# Swapping residues in a minibinder against arsenate reductase

The target is a bacterial arsenate reductase.

Target sequence: MLTVYGISNCDTIKKTLNWLKSNQMEFLFHDYKKQGVSRETIENWLSQTDWTTLVNKAGTTFKALSDEQKAAIVDSQSALELMLEKPSLIKRPVIENSGKIVKIGWKPEGL

Starting binder sequence: MPKASDFKNKDQLAAYVDDTHDEEPFYKGYDRLVEMVKKGASVSELRAEARDYLRKNYPGEEFESKLEGMMAAILVYRYLLAQ

Predicted complex (target, then binder):
């Protein structure tokens, strides 16, 4: 079972979900701004990928951080705490198949 | 569409832009407009640049919605910067 994590109001997520639907793929959607994201969920991702892959450094939330806040992000634990505080930092979608990451970010050819 | 009264500070606006337009071409266009605001660009100058940029980067069906979204966000940014 695919689970797509993201934010429902995000254009990239809308494109992702529309692509999955048009290809008749079953999925669950988890809006991590409306429903929240648990520490356990992010820890599961960090066990499978580097924190630098999950933090959206191109985004406006990251660019709005102070220089001190940016300098404090040096490992998976500091990144975890910041992503819990500011979920908008999390690169989306994160797509899992039964808890295993199969995609981070949107590229339809790889699904 | 977002209005200045929807946001208490620049961090809330930053989260909104990320939450709705998490795409690298959008971020690059928005960043250019942010720099123009800091240099005192008029609303008409911002709209002209946004239109030119977005026609090149979102030439299809998304153009109008991306233009509307980028302009709404940058005008809120401009207002917040003036406070």
């Amino acid at each position: 079972m695919l689970t797509v994590y993201g934010i429902s109001n995000c254009d990239t997520i809308k494109k992702t979900l529309n692509w999955l639907k048009s290809n008749q793929m079953e999925f669950l959607f988890h809006d991590y701004k409306k429903q929240g994201v648990s520490r356990e969920t992010i820890e599961n991702w960090l066990s499978q990928t580097d924190w630098t892959t999950l933090v959206n450094k191109a985004g406006t939330t990251f660019k709005a951080l102070s220089d001190e806040q940016k300098a404090a992000i040096v490992d998976s634990q500091s990144a975890l705490e910041l992503m819990l505080e500011k979920p908008s930092l999390i690169k989306r979608p994160v797509i899992e198949n039964s808890g295993k990451i199969v995609k981070i970010g949107w590229k339809p050819e790889g699904l | 569409m977002p209005k200045a009264s929807d946001f208490k500070n620049k961090d809330q606006l930053a989260a909104y832009v990320d939450d709705t337009h998490d795409e690298e071409p959008f971020y690059k266009g928005y960043d250019r407009l942010v720099e123009m605001v800091k240099k005192g660009a008029s609303v008409s100058e911002l709209r002209a640049e946004a239109r030119d940029y977005l026609r090149k980067n979102y030439p299809g069906e998304e153009f109008e919605s991306k233009l509307e979204g980028m302009m709404a966000a940058i005008l809120v940014y401009r207002y917040l910067l003036a406070q």

Nothing here is measured in a lab: every structure and every outcome is a computed prediction.

## Helix 1, helix 2 and the loop between them

Q: In the binder, Asp22 hydrogen-bonds to target Thr12 and Asn56 and forms a salt bridge with Arg92, while Asp31 and Lys66 pair with target Lys63 and Asp11, respectively. What does D22L/D31Q/K66E do?

A: The variant is predicted to bind far more weakly than the starting design, with no reliable placement on the target. Removing or reversing these charges probably costs attraction, though no single swap can be blamed. The start remains the incumbent, the best design so far.

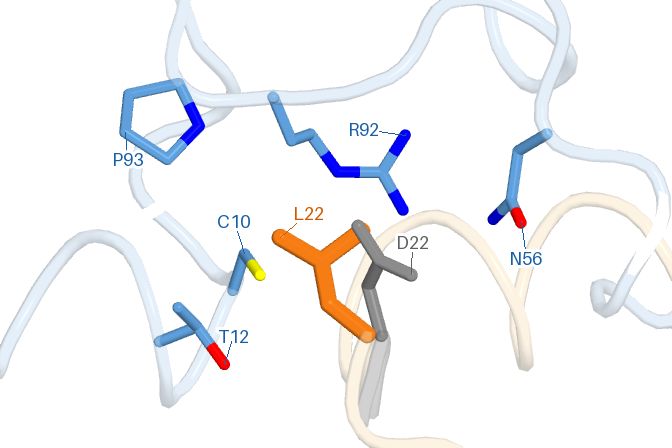
D22L is shown with the old side chain gray, the new one orange, and target residues including Thr12, Asn56 and Arg92 blue. Throughout, dashed lines are the polar contacts of just the one model drawn; the text goes by what most predictions agree on, which may be fewer bonds.

Q: Binder Asp18 lies against target Gly59, Thr60 and Thr61, hydrogen-bonding to both threonines, and binder Glu23 pairs with target Lys15. How does D18E/E23D fare?

A: Predicted binding is weaker, and the variant is dropped. Its position on the target is uncertain. Both charges are preserved, so side-chain length seems to matter at one site or both.

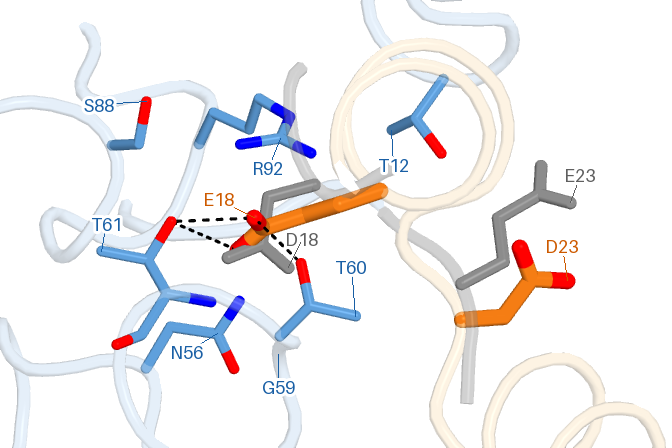
D18E/E23D is shown with target Thr12, Thr60, Thr61 and Arg92.

Q: Binder Ala14 rests against target Thr60 and hydrogen-bonds to it through the backbone. What follows from A14Q?

A: This swap alone is predicted to make binding much weaker, so alanine stays. No dependable binding mode emerges. A long, flexible amide may fit poorly where helix 1 approaches the target so closely.

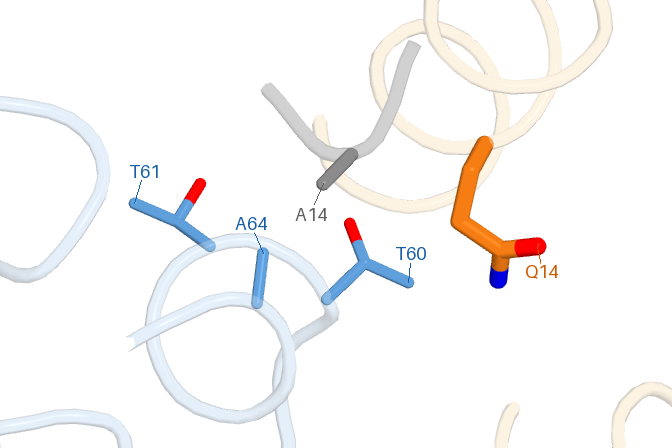
A14Q appears beside target Thr60, Thr61 and Ala64.

Q: A14L/H21Q changes the same alanine along with binder His21, which hydrogen-bonds to target Asp11. What is the effect?

A: The pair is expected to bind far more weakly and is discarded. Its contacts cannot be assigned. Crowding at position 14 would agree with A14Q, but the histidine swap may contribute.

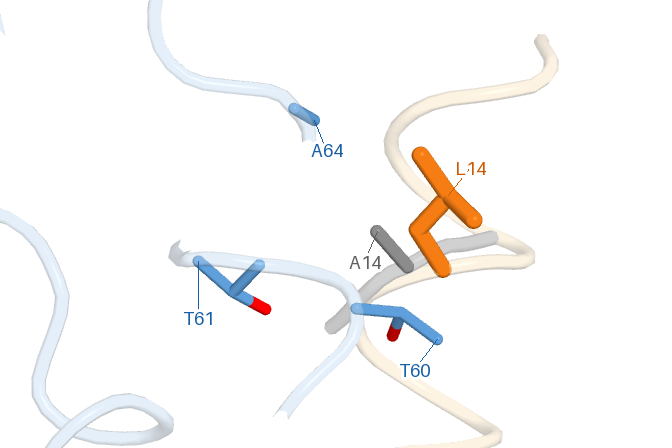
A14L is drawn with target Thr60, Thr61 and Ala64.

Q: Binder Asp19 pairs with target Lys33 and also contacts Ile7, Cys10 and Ser88. Binder Asp22 pairs with target Arg92, and binder Glu24 grazes target Ala58. What about D19S/D22N/E24L?

A: Computed binding is much weaker, and the incumbent stands. The variant has no clear docking position. Losing acidic groups that face lysine and arginine is a plausible cause, although the swaps are not separated.

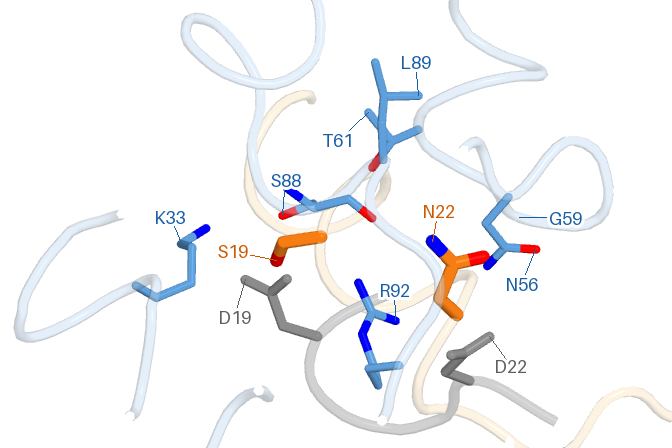
D19S/D22N is overlaid on the earlier design's pose, with target Lys33, Asn56, Ser88 and Arg92.

Q: On binder helix 2, Tyr30 leans on target Thr60 and Asp31 forms a salt bridge with target Lys63. How does Y30W/D31L compare?

A: It is predicted to bind more weakly and is not kept. The complex is poorly defined. Leucine cannot balance a lysine's charge, and tryptophan may be too bulky beside the threonine.

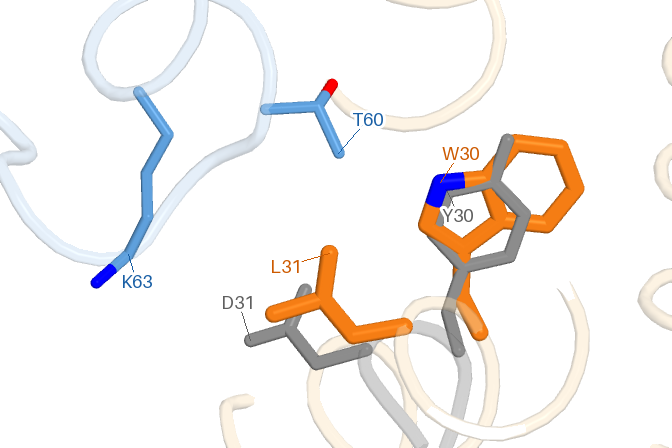
Y30W/D31L is shown with target Thr60 and Lys63.

Q: The binder's own Asp11, on helix 1, only brushes target Ala64. What does D11L do?

A: Binding is predicted to be far weaker, so aspartate remains. The variant cannot be placed with confidence, and the faint original contact does not explain so large an effect.

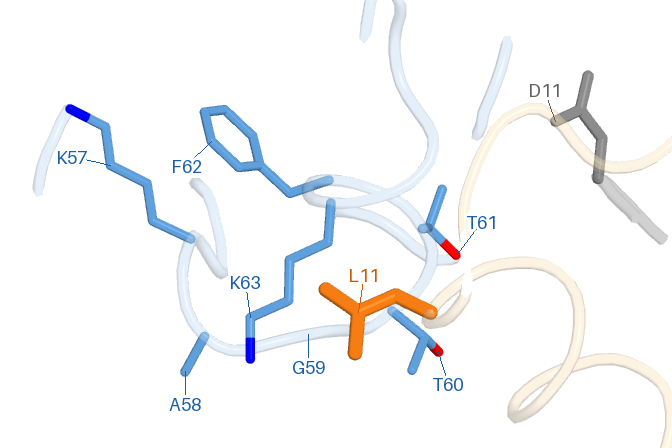
Binder D11L is overlaid on the earlier design's pose, with target Lys57 through Lys63.

Q: Binder Ala14 and Asp18 both contact target Thr60, and Asp18 also hydrogen-bonds to target Thr61. What happens with A14H/D18Q?

A: The modelled binding weakens, and neither swap is retained. There is no trustworthy pose to inspect. Glutamine is longer than aspartate and neutral, so it may miss the threonine hydrogen bonds, while histidine adds bulk nearby.

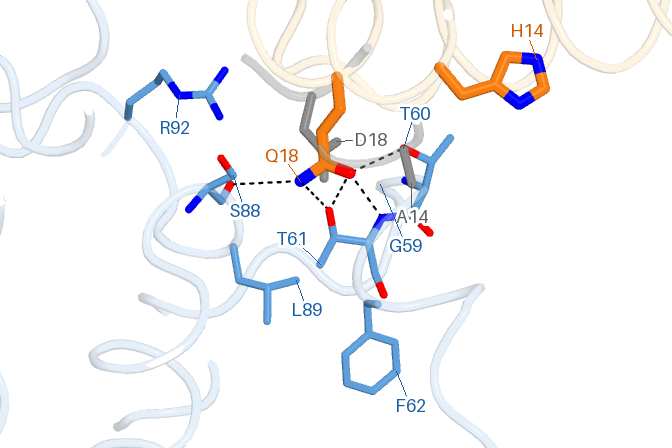
A14H/D18Q appears with target Gly59, Thr60, Thr61 and Arg92.

Q: Binder Asp22 contacts target Thr12, Asn56 and Arg92. What does D22S do on its own?

A: The variant is predicted to bind about as tightly as the incumbent, which stays. Ser22 hydrogen-bonds to target Thr12, makes a backbone hydrogen bond to target Asp11 and rests against Arg92. Binder Tyr27 loses its packing against target Thr60. A small polar residue apparently makes up for the missing salt bridge with other contacts.

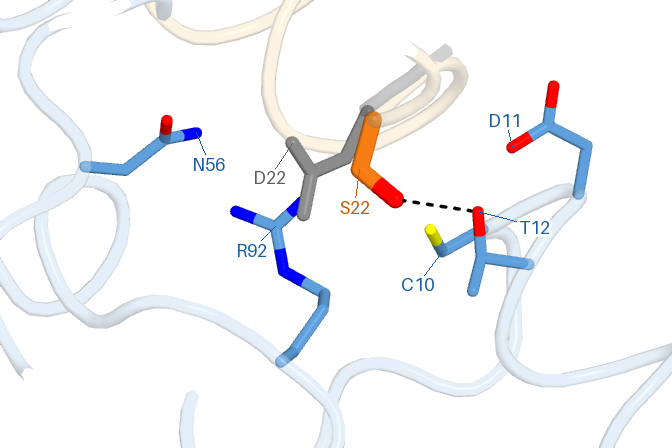
D22S is drawn among target Asp11, Thr12, Asn56 and Arg92.

## Helix 4 and the flanks of the interface

Q: Binder Gly60, in helix 4, makes no lasting contact with the target. What does G60D do?

A: This variant is predicted to bind more tightly and becomes the incumbent. Asp60 has no persistent target contact either. Binder Glu23 now lies near target Asp11, and binder Lys66 near target Lys15, but these like-charge approaches do not explain a gain. Replacing a flexible glycine might steady the helix.

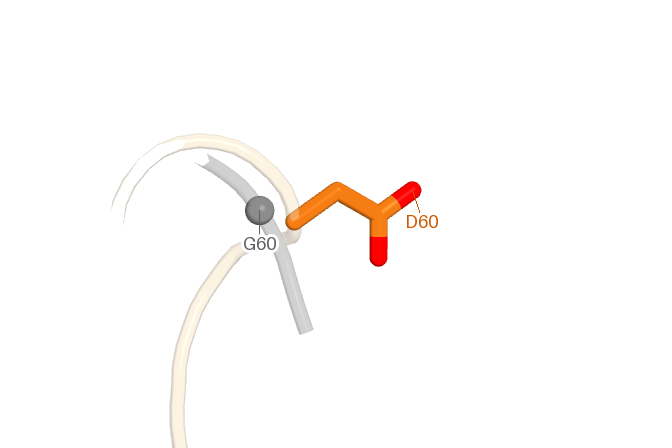
G60D is shown with no target residue near enough to draw.

Q: Binder Asp31 pairs with target Lys63. What is the effect of D31Q alone?

A: Predicted affinity falls sharply, and the swap is rejected. Gln31 hardly reaches the lysine. This isolated change suggests that the salt bridge matters and that a neutral amide cannot stand in for it.

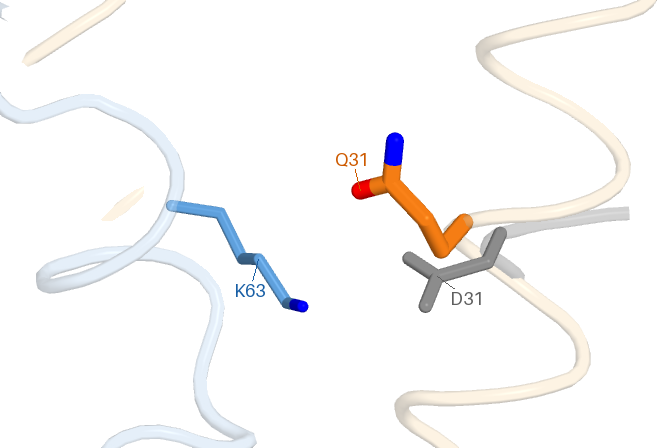
D31Q appears beside target Lys63.

Q: Binder His21 hydrogen-bonds to target Asp11, and binder Tyr30 sits against target Thr60. How does H21K/Y30W fare?

A: It is predicted to bind much more weakly and is set aside. Its placement is uncertain, so there is no evidence that lysine finds the target aspartate. Both variants carrying Trp30 lose ground, which casts suspicion on the larger ring without isolating it.

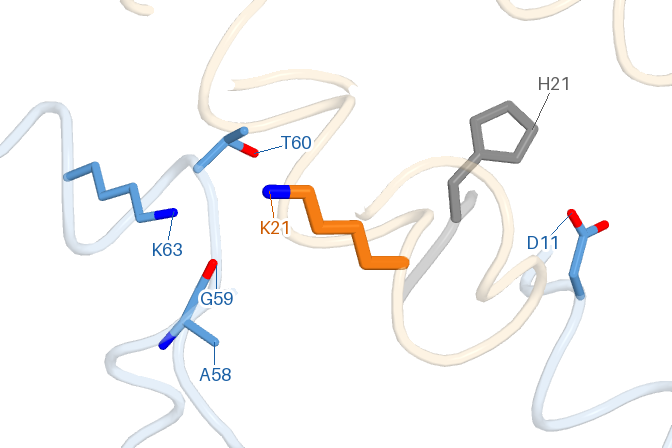
H21K is overlaid on the earlier design's pose, with target Asp11, Thr60 and Lys63.

Q: Binder Asp22 pairs with target Arg92, while binder Glu23 pairs with target Lys15 and lies against target Asp11. What does D22Q/E23Q do?

A: Far weaker binding is predicted, so both acids stay. No convincing complex forms. Since serine is tolerated at 22, lost charge there is unlikely to be the whole cause. Glutamine's length or the neutralizing of Glu23 may matter.

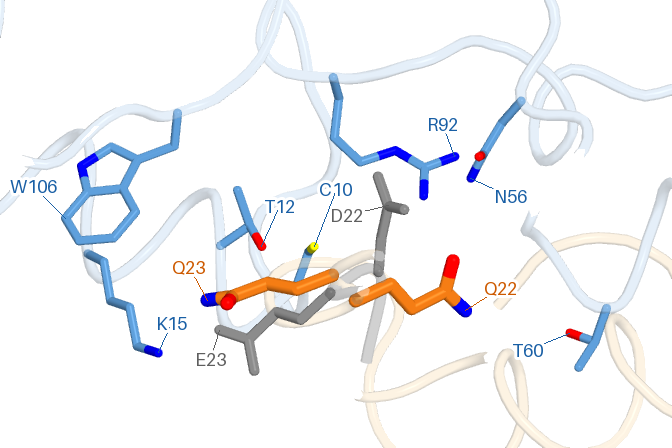
D22Q/E23Q is overlaid on the earlier design's pose, with target Thr12, Lys15, Asn56 and Arg92.

## Along helix 1 and into the loop

Q: Binder Asp11 makes only glancing contact with target Ala64. What comes of D11N?

A: The variant is expected to bind more weakly and is dropped. Asn11 grazes the same alanine, so the contacts offer no explanation. Taken with D11L, the result hints that negative charge is useful here.

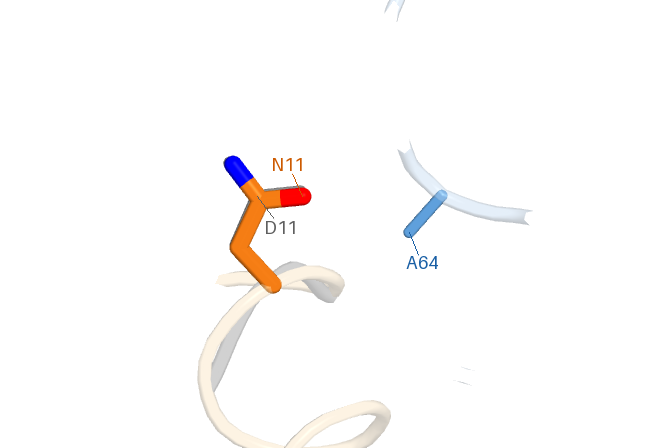
Binder D11N is shown near target Ala64.

Q: Binder Ala14 touches target Thr60, and binder His21 hydrogen-bonds to target Asp11. How does A14H/H21F compare?

A: Computed binding is weaker, leaving the incumbent in place. His14 keeps the Thr60 contacts and reaches target Ala64, while Phe21 only skims target Asp11. Binder Val17 loses its packing against target Thr60, and binder Asp18 its backbone hydrogen bond to that residue. The histidine may fit only by nudging its neighbours away, though Phe21 could share the blame.

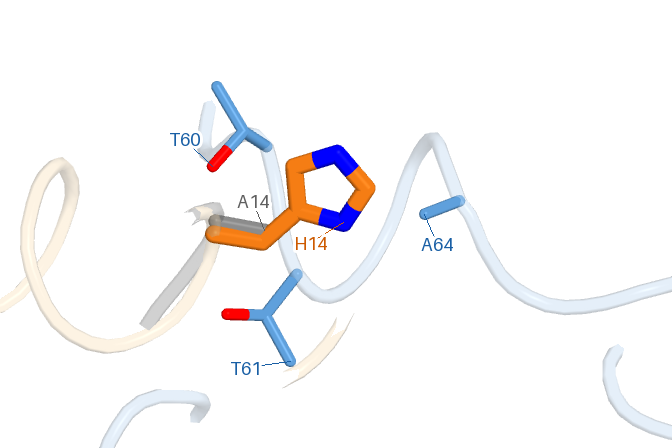
A14H is drawn with target Thr60, Thr61 and Ala64.

Q: H21L/V76I replaces binder His21, the partner of target Asp11, and binder Val76, a helix 4 residue with no regular target contact. What results?

A: Tighter binding is predicted, and both swaps join G60D in the incumbent. Leu21 scarcely meets target Asp11, and Ile76 has no stable target contact. Binder Asp22 gains packing against target Cys10, and binder Asp31 against target Lys63, while binder Asp22 and Tyr27 lose hydrogen bonds to target Asn56. The histidine's hydrogen bond appears dispensable, and either swap might subtly reseat the binder.

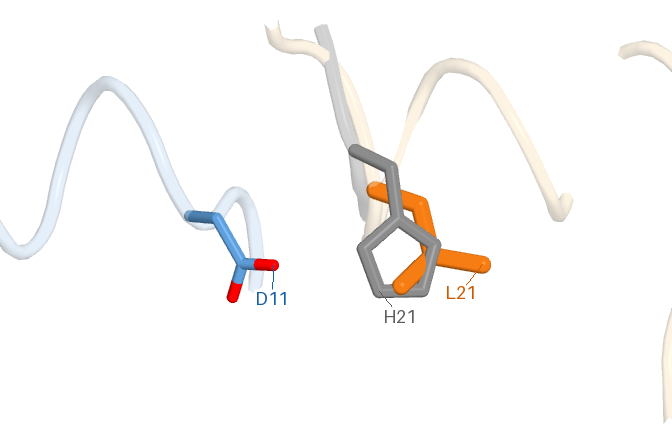
H21L appears beside target Asp11.

Q: Binder Lys10 in helix 1, Pro25 in the loop and Lys28 in helix 2 all lack sustained target contacts. What does K10L/P25D/K28P do?

A: It is predicted to bind more tightly, and all three swaps are carried forward. None of the new residues engages the target steadily, but binder Asp22 regains its hydrogen bond to target Asn56. The effect is presumably indirect, perhaps through a reshaped loop, and cannot be credited to any one swap.

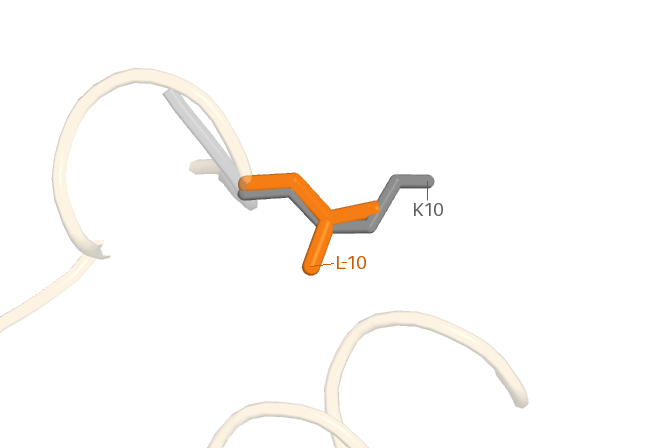
K10L is shown with no target residue close enough to include.

Q: Binder Ala14 and Val17 lie against target Thr60, and binder Asp22 contacts target Cys10, Thr12, Asn56 and Arg92. What about A14H/V17I/D22N?

A: The variant is modelled to bind far more weakly and is discarded. His14 and Ile17 still touch target Thr60, with His14 also reaching Ala64, but Asn22 keeps only a backbone hydrogen bond to target Thr12. Binder Asp18 loses some contact with target Thr60 and Thr61, and binder Asp19 loses its backbone bond to target Cys10. Together the swaps seem to loosen the central polar network.

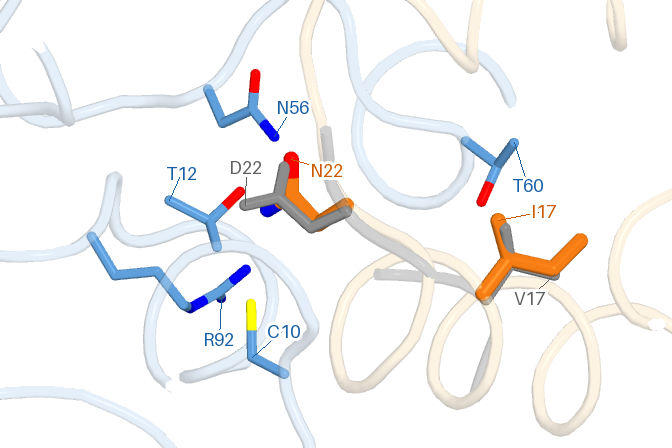
V17I/D22N is drawn with target Cys10, Thr12, Asn56, Thr60 and Arg92.

Q: Binder Val17 touches target Thr60, and binder Asp18 hydrogen-bonds to target Thr60, Thr61 and Arg92. What does V17M/D18E do?

A: Much weaker binding is predicted, and the incumbent is unchanged. The new contacts cannot be read reliably. As with D18E/E23D, glutamate may overshoot a site suited to aspartate, though methionine could also interfere.

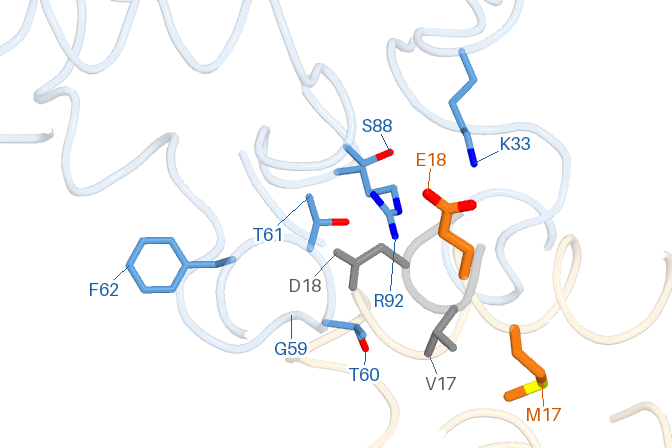
V17M/D18E appears with target Gly59, Thr60, Thr61 and Arg92.

## The whole interface

The best design carries K10L/H21L/P25D/K28P/G60D/V76I. It is predicted to bind far more tightly than the start, with a confidently modelled interface.

Final binder sequence: MPKASDFKNLDQLAAYVDDTLDEEDFYPGYDRLVEMVKKGASVSELRAEARDYLRKNYPDEEFESKLEGMMAAILIYRYLLAQ

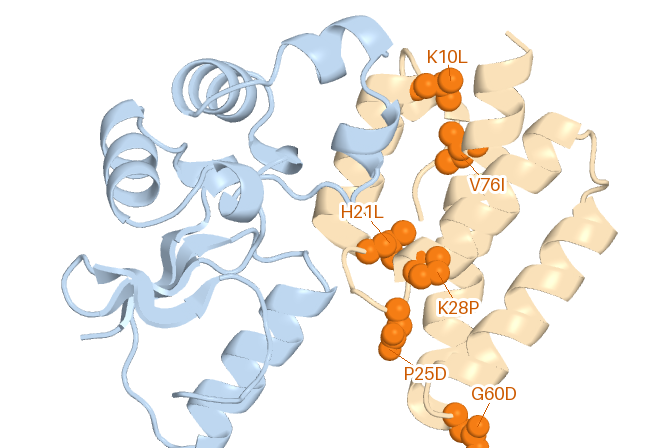
The final complex has the target in pale blue, the binder in pale orange, and side chains that differ from the start as orange spheres.

The predictions favor a binder that fits closely around target Thr60, using a small Ala14, a compact Val17 and the rings of Tyr27 and Tyr30. The short carboxylate of binder Asp18 hydrogen-bonds to target Thr60 and Thr61, while the backbone of binder Asp19, Thr20 and Asp22 meets that of target Cys10, Asp11 and Thr12.

Around this centre, they favor acids facing the target's basic residues: binder Asp19 with Lys33, Asp22 with Arg92, Glu23 and Glu62 with Lys15, Glu24 with Lys107, and Asp31 with Lys63. Binder Lys66 pairs with target Asp11. The evidence for a needed salt bridge is clearest at binder position 31, whereas 22 also accepts serine and 21 can be leucine.

The predicted gains come from variants that change peripheral or noncontacting residues and leave this core in place. The predictions argue against enlarging binder Ala14 or neutralizing binder Asp31 or Asp11. Less certainly, because those swaps come only in combinations, they also disfavor lengthening Asp18, placing tryptophan at 30, or removing several acids at once from in and around the binder's loop.